Client: This site on a bacterial DUF4258 domain-containing protein mixes charged side chains with greasy ones, across strands and loops. How can an antibody cover the nonpolar parts without burying charges unpaired?

The target is: MNRLNRNEAMKLVQRCLKEGQVSFSSHALEELDADDMTTQDAINVLRGGRIETEAEWERGSWRYRVSTPRYVVVVAFRPELNLVVVTAWRK

The starting Fv is: VH: QVQLVQSGAEVKKPGASVKVSCKAFGYTFTDYLYHWVRQAPGQGLEWVGWIQAANGDTRYAQKFQGRVTMTRDTSISTAYMELSRLRSDDTAVYYCARGAQDFDSYDEDYWGQGTMVTVSS VL: DIQMTQSPSSVSASVGDRVTIACQASQSIKNYLNWYQQRPGKAPQLLIYKASTLASGVPSRFSGSGSGTDFTLTINSLQPEDFATYYCQQDRSEYVTFGGGTKLEIK

The two are predicted to dock like this:
């Protein structure tokens, strides 16, 4: 999986939301629960947030931070328009 | 059962090539990176590179750049590492590993049994 | 490349001892540091990932700490089965590197 710049990554997020799949890692579900966030809250961040930082390599994939003033959602991409929420937290 | 099974031991002469296989069982092969790590007798672990099974993307340690090629065949859930222009200091056990880099397997990793490659005149 | 330096290269200890192994990165790797255990004749096994999180099935006597460039693996109350070689490994970069290893010998 090639590193995307911020614009490419944000376009792919929107495309995954419209045409693909969103899944949540077990760790992401735990983090959401700990911060009293729902999966819908995370999806709303993906729809309305921005990627303002460079991609980070972590454990074999590029990770992208989508943020709003209150939340961060970290995503990675799998083939065939699969977006994985890897972690999330309240700011 | 999640398992990685590697091809058998190889004996090669200097200047030859070797291709080691790593077949995955019990999970979706294309969801992962596959690392190749070698260990010369009595020595430490040395990373050779990885291949992304889904798209064939690779990264190689600089030491092996130009001599190693990693490929995969998704139809048989198999990753390959080919090392060319072999020399005696390439004698090692070669491991494949599905690293802890998958999104649902943070606390798991799996290694093949290792393949001994002996390079001697 | 990010260089990983382990110390000591070997250590001898008794059952019940506390053993500490150090790992230093040549530049910051944040918390992207893993620890592996390798028993003689076996493939390595993941012990700890992201510097401090135990892998599945790893006994609680193992712990990891550190961030940035300096990391520590600690084994509390050493057991006979802990005789092995321990490797740190960074995956902050697309290019993985291992430390040189620390051989733990049990008296």
């Amino acid at each position: 999986m090639n590193r995307l710049n911020r614009n490419e990554a944000m376009k792919l997020v929107q495309r995954c939301l419209k045409e693909g799949q969103v899944s949540f890692s077990s760790h992401a579900l735990e983090e959401l629960d700990a911060d009293d966030m729902t999966t819908q809250d995370a999806i709303n961040v993906l729809r309305g947030g921005r990627i303002e930082t460079e991609a980070e390599w972590e454990r074999g994939s590029w990770r992208y931070r989508v943020s709003t003033p209150r939340y961060v959602v970290v995503v990675a991409f799998r083939p065939e328009l699969n977006l994985v929420v890897v972690t999330a937290w309240r700011k | 059962q999640v398992q990685l099974v590697q091809s058998g031991a190889e004996v090669k002469k200097p200047g030859a090539s070797v291709k080691v296989s790593c077949k995955a069982f019990g999970y979706t092969f294309t969801d992962y990176l596959y690392h190749w790590v070698r260990q010369a007798p009595g020595q430490g672990l040395e990373w050779v590179g990885w291949i992304q099974a889904a798209n064939g993307d690779t990264r190689y340690a600089q030491k092996f750049q130009g001599r190693v090629t990693m490929t995969r065949d998704t139809s048989i859930s198999t990753a390959y590492m080919e090392l060319s222009r072999l020399r005696s200091d390439d004698t090692a056990v070669y491991y494949c590993a599905r690293g802890a880099q998958d999104f649902d397997s943070y606390d798991e990793d799996y290694w093949g049994q290792g393949t001994m490659v002996t390079v001697s005149s | 490349d990010i260089q990983m330096t382990q110390s000591p290269s070997s250590v001898s200890a008794s059952v019940g001892d506390r053993v500490t192994i150090a790992c230093q990165a040549s530049q910051s790797i944040k918390n992207y540091l893993n620890w592996y255990q390798q028993r003689p004749g076996k493939a390595p096994q993941l012990l700890i990932y992201k510097a401090s999180t135990l892998a599945s099935g790893v006994p609680s006597r193992f712990s990891g700490s550190g961030s940035g460039t300096d990391f520590t693996l600690t084994i509390n109350s050493l057991q006979p089965e802990d005789f092995a070689t321990y490797y740190c490994q960074q995956d902050r970069s697309e290019y993985v590197t291992f430390g040189g290893g620390t051989k733990l010998e049990i008296k």

Consultant: We can compare each design with the best so far, called the reference, numbering residues sequentially along each chain. Nothing is measured in a lab: structures and effects alike are computed predictions. The first reference is the starting Fv, which has no reliable placement on the target.

Client: How do you rate heavy F103V with light Y49Q?

Consultant: Harmful to predicted binding. Aromatic rings disappear from CDR-H3 and the light framework. Neither design docks convincingly, so contacts cannot explain the drop.

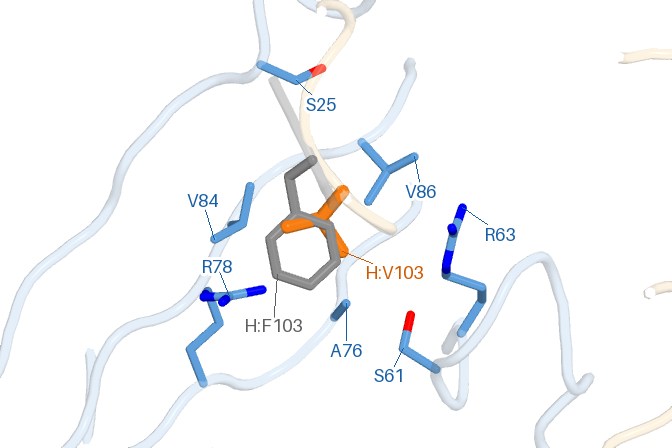
Heavy F103V, with the old side chain gray, the new one orange and target residues, including A76, R78, V84 and V86, blue. Throughout, dashed lines are the polar contacts of just the one model drawn; the description keeps to bonds found in a majority of the models.

Client: True or false: heavy D31F makes a weaker binder.

Consultant: False, it is predicted to be stronger, and it becomes the reference. The complex is now well defined, with this CDR-H1 phenylalanine against target R78 and P79. Proline and the arginine's hydrocarbon stem plausibly suit an uncharged neighbour better than aspartate, which is costly to strip of water.

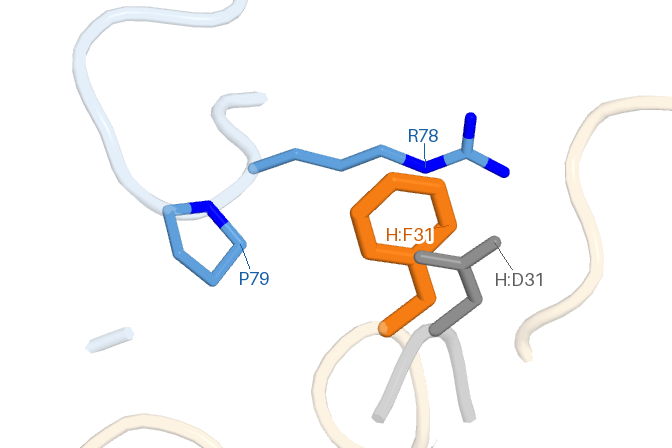
Heavy D31F beside target R78 and P79.

Client: Would heavy A54M with heavy F103I leave binding unaffected?

Consultant: No, predicted binding drops sharply, and no dependable pose remains. In the reference, heavy A54 in CDR-H2 meets target P79, while heavy F103 covers target A76, R78, V84 and V86. Methionine may crowd the proline, or branched isoleucine may fit those strands less well than a flat ring.

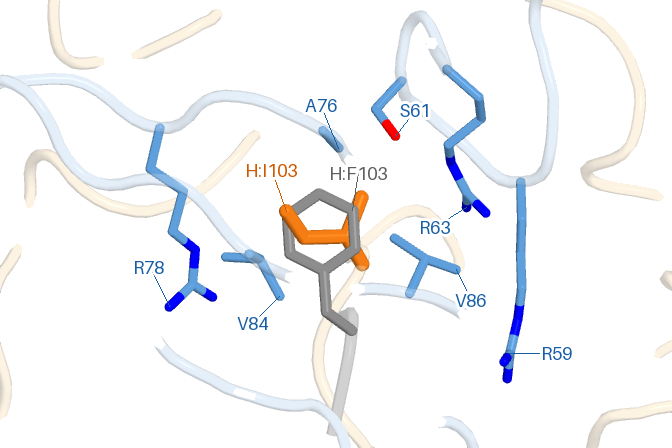
Heavy F103I with target A76, R78, V84 and V86.

Client: Your verdict on heavy N55M with heavy F103W?

Consultant: Detrimental, by prediction, and the docking becomes uncertain. Heavy N55 only grazes target M1 and N2 in the reference, so I suspect tryptophan is too bulky for the phenylalanine's place, though either substitution could be responsible.

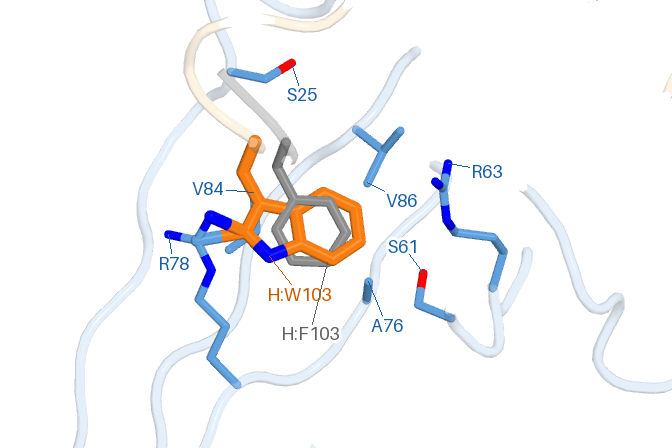
Heavy F103W among target R63, A76, R78, V84 and V86.

Client: Is light Y32S with light D91R deleterious?

Consultant: Yes, strongly so in the prediction, with no trustworthy pose. In the reference, light Y32 in CDR-L1 lies against target E58 and hydrogen-bonds to it, while light D91 in CDR-L3 rests on target R59. Serine probably lacks the reach, and arginine would bring two positive charges together.

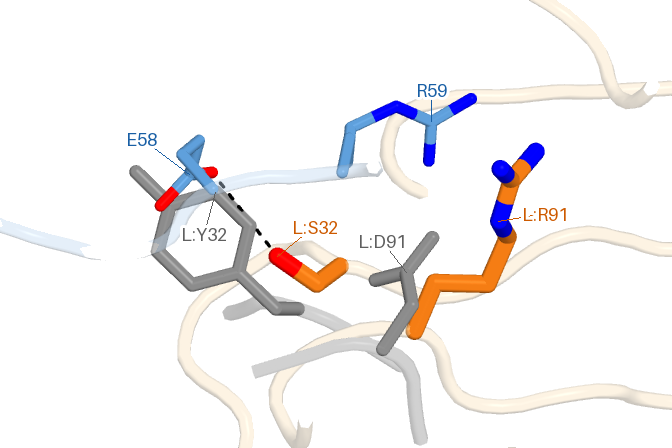
Light Y32S and D91R with target E58 and R59.

Client: Is binding impaired by heavy Q52D?

Consultant: No, it is predicted to be preserved. The CDR-H2 glutamine brushes target M1, whereas aspartate hydrogen-bonds to that residue's backbone. Light D91 also gains a backbone-to-backbone hydrogen bond with target R59. Such bonds may merely replace bonds to water, and the reference stays.

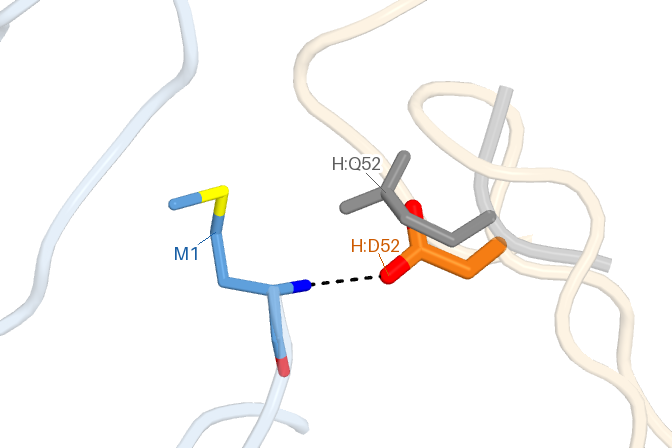
Heavy Q52D next to target M1.

Client: How would you rate heavy F31N with light Y49N?

Consultant: Most likely neutral for predicted binding, so neither is kept. Heavy N31 gives up the ring's packing and only skims target R78. Light N49 hydrogen-bonds to target R59 where tyrosine leans on it, and light D91 gains a salt bridge to that arginine. These gains may offset a loss, or heavy position 31 may chiefly need to be uncharged.

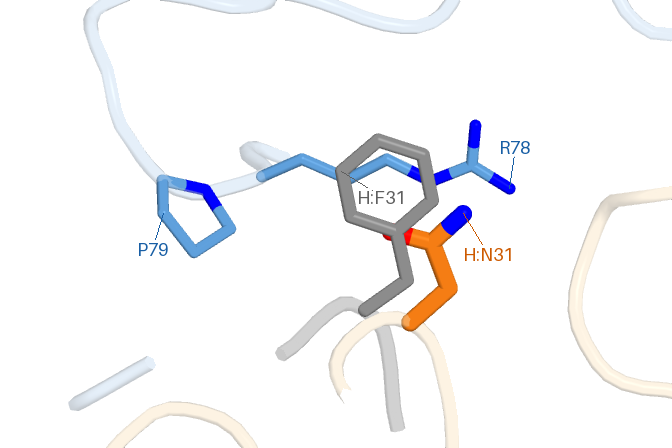
Heavy F31N beside target R78 and P79.

Client: True or false: heavy D57N with light Y32L weakens binding.

Consultant: False, modelled binding strengthens, and both enter the reference. In CDR-H2, heavy N57 hydrogen-bonds to target N2, which the aspartate hardly reaches. Light L32 still sits against target E58 without tyrosine's hydrogen bond, so that bond seems dispensable. Neither substitution can take the credit alone.

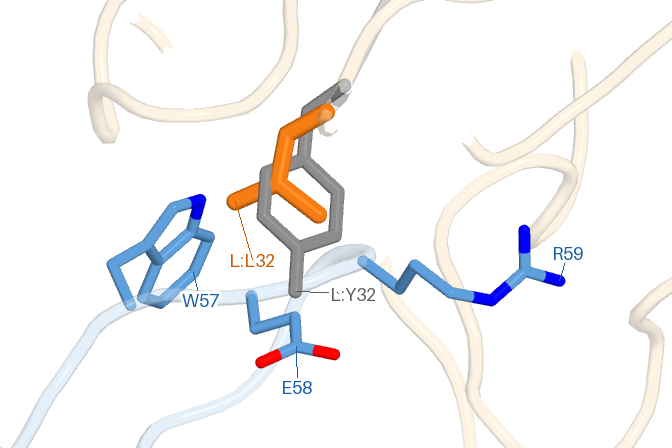
Light Y32L with target W57, E58 and R59.

Client: Is it true that heavy N57H with heavy Q101H leaves binding unchanged?

Consultant: No, it is expected to fall. Heavy H57 loses the hydrogen bond to target N2, perhaps because its ring cannot copy the amide's geometry. In CDR-H3, heavy Q101 lightly contacts target R59, G60 and S61, and histidine grazes just the first two.

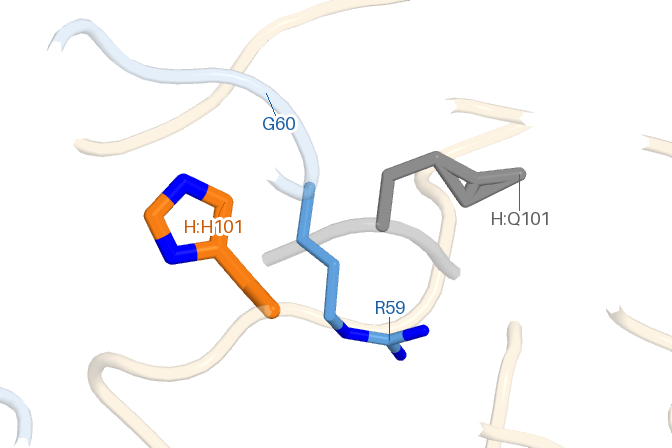
Heavy Q101H near target R59 and G60, with the old binder overlaid on the new pose.

Client: Verdict on heavy F103H with light E94M?

Consultant: Very detrimental in the prediction, leaving no settled pose. In the reference, heavy F103 spans target S61, R63, A76, R78, V84 and V86, and light E94 in CDR-L3 lies against target W57 and W62. Histidine may be too polar for the valines, but the methionine could also contribute.

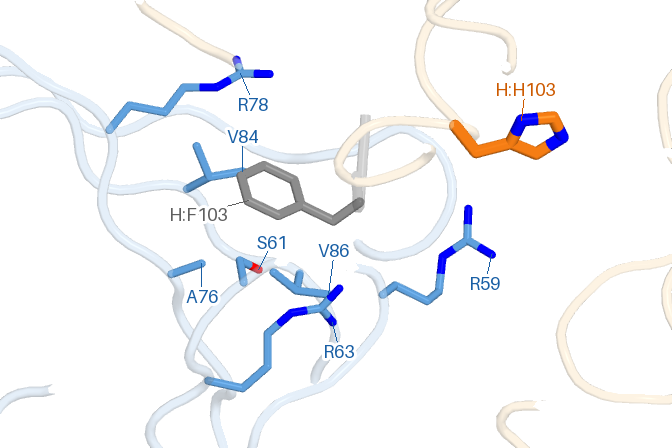
Heavy F103H overlaid on the earlier design's pose, with target S61, R63, A76, R78, V84 and V86.

Client: Is heavy L33W with heavy Y106Q deleterious?

Consultant: Yes, computed binding is far worse, and the placement is unreliable. Heavy L33 in CDR-H1 fits against target W57 and G60, where tryptophan may find too little room. Heavy Y106 in CDR-H3 hydrogen-bonds to target R59 through its own backbone, so any harm from glutamine might come through loop shape.

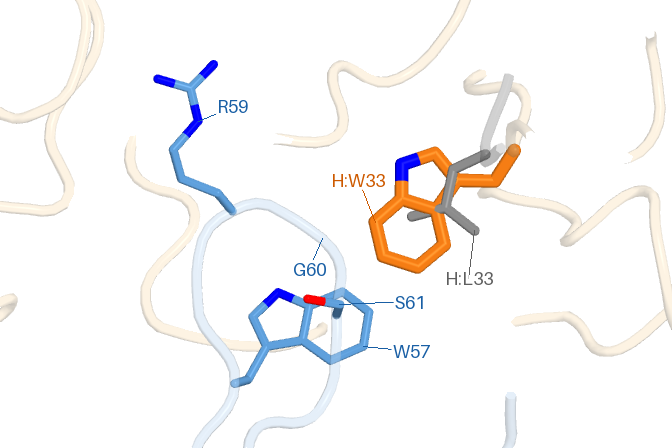
Heavy L33W with target W57, R59, G60 and S61.

Client: Is binding impaired by heavy F31D with heavy Q101G?

Consultant: Yes, severely, as modelled. Heavy D31 trades packing on target R78 and P79 for a backbone hydrogen bond to R78. Heavy G101 replaces faint contacts with a backbone hydrogen bond to target R59, and heavy D102 bonds to target S61. However, heavy A54 leaves target P79, and heavy F103 leaves target A76 and V86. The added polar contacts apparently cannot repay the lost packing.

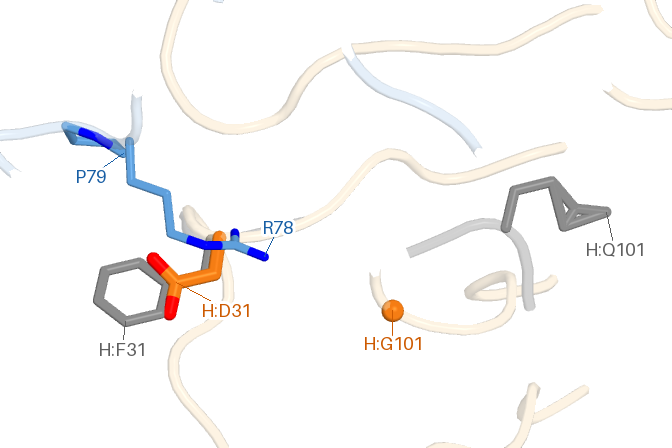
Heavy Q101G and F31D with target R78 and P79, the old binder overlaid on the new pose.

Client: Rate heavy D104G with light R92K.

Consultant: Very harmful to predicted binding. Glycine removes a CDR-H3 salt bridge to target R78 and makes no lasting contact, while heavy A54 slips off target P79. Either side chain at light position 92 only brushes target W57, so the lost charge or a floppier heavy loop is the likelier cause.

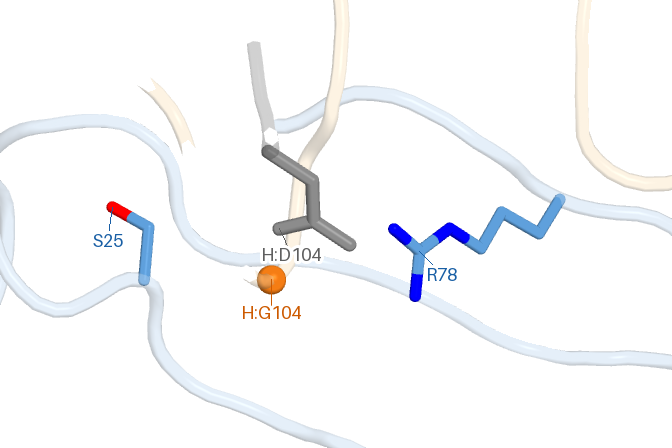
Heavy D104G with target S25 and R78.

Client: True or false: heavy N55T with heavy Q101K makes a weaker binder.

Consultant: True, it is predicted to be much weaker. Heavy N55 hydrogen-bonds to target N2 in this reference, and heavy Q101 skims target R59, G60 and S61. Neither replacement holds a contact, and heavy F31 loses target P79. Threonine may be too short, and lysine may be unwelcome near the arginine.

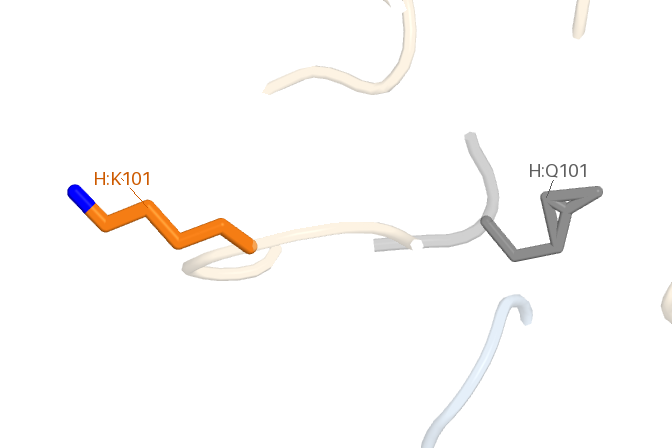
Heavy Q101K, with the old binder overlaid on the new pose and no target residue close enough to draw.

Client: Would heavy F103D with light E94M leave binding unaffected?

Consultant: No, expected binding falls steeply, with no credible docking. Aspartate would put a charge on the partly greasy patch that phenylalanine covers, a cost the nearby target arginines may not repay. Light E94M again alters the contact with target W57 and W62, so the blame cannot be divided.

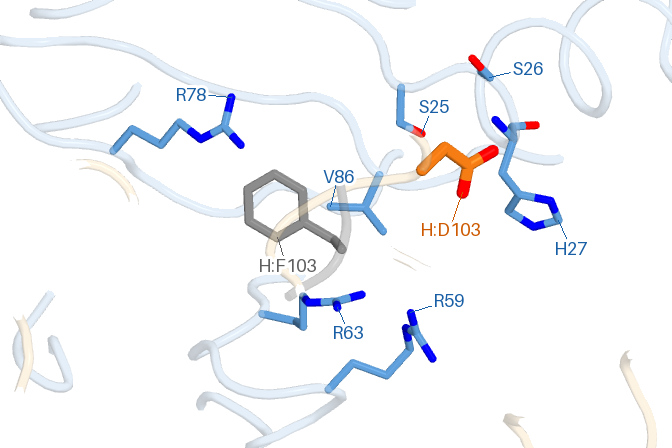
Heavy F103D overlaid on the earlier design's pose, with target R59, R63, R78 and V86.

Client: Verdict on heavy G99L with heavy S105P?

Consultant: Highly beneficial, by prediction, and both join the reference. Neither glycine nor leucine at heavy position 99 keeps a target contact. Heavy S105 grazes target R59, while proline grazes target S26. The new interactions lie elsewhere: light K30 forms a salt bridge with target E58, light L32 meets target R59, and light D91 hydrogen-bonds to that arginine, backbone to backbone. Replacing glycine and adding proline both restrict a backbone, so CDR-H3 may take a shape that seats the light chain better, though that is inference.

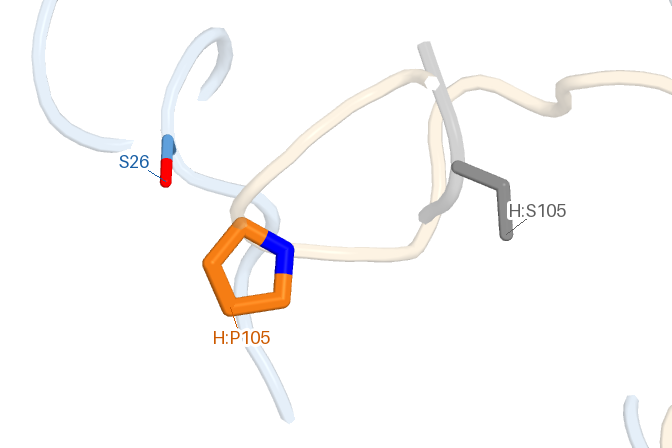
Heavy S105P near target S26, with the old binder overlaid on the new pose.

Client: Which design ranks best overall?

Consultant: That one, which is predicted to bind far better than the start and has a confidently modelled interface. It carries heavy D31F, D57N, G99L and S105P, plus light Y32L.

Its sequence is: VH: QVQLVQSGAEVKKPGASVKVSCKAFGYTFTFYLYHWVRQAPGQGLEWVGWIQAANGNTRYAQKFQGRVTMTRDTSISTAYMELSRLRSDDTAVYYCARLAQDFDPYDEDYWGQGTMVTVSS VL: DIQMTQSPSSVSASVGDRVTIACQASQSIKNLLNWYQQRPGKAPQLLIYKASTLASGVPSRFSGSGSGTDFTLTINSLQPEDFATYYCQQDRSEYVTFGGGTKLEIK

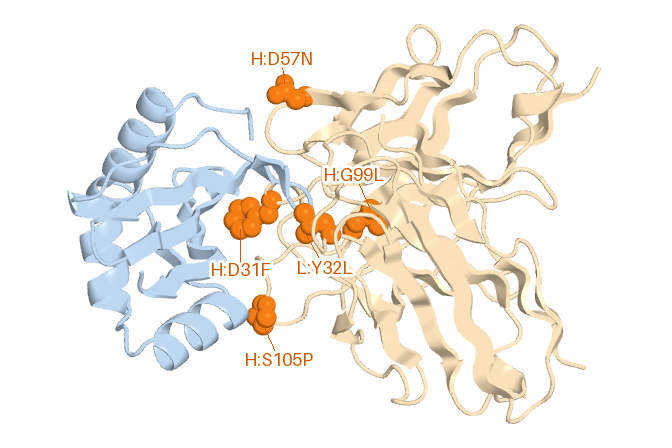
The whole final complex, with the target pale blue, the binder pale orange and side chains that differ from the start as orange spheres.

Client: So what does this target want from a binder?

Consultant: The predictions favor nonpolar packing surrounded by paired charges. The packing comes from phenylalanine at heavy 103 over target A76, V84 and V86, heavy F31 and small A54 at target P79, and heavy L33 and W50 at target W57.

Acidic side chains answer the target's arginines: heavy D102, heavy D107 and light D91 pair with R59, heavy D102 also with R63, and heavy D104 with R78. Light K30 pairs with target E56 and E58, and light R92 with target E56. The predictions also favor an amide at heavy 57 together with leucine at light 32, and heavy L99 together with P105.

They argue against aspartate at heavy 31 and against replacing heavy F103. Extra bulk at heavy 33 or 54, glycine at heavy 104, and positive charge at light 91 or heavy 101 also look best avoided, although every warning except the one about heavy 31 rests on paired substitutions.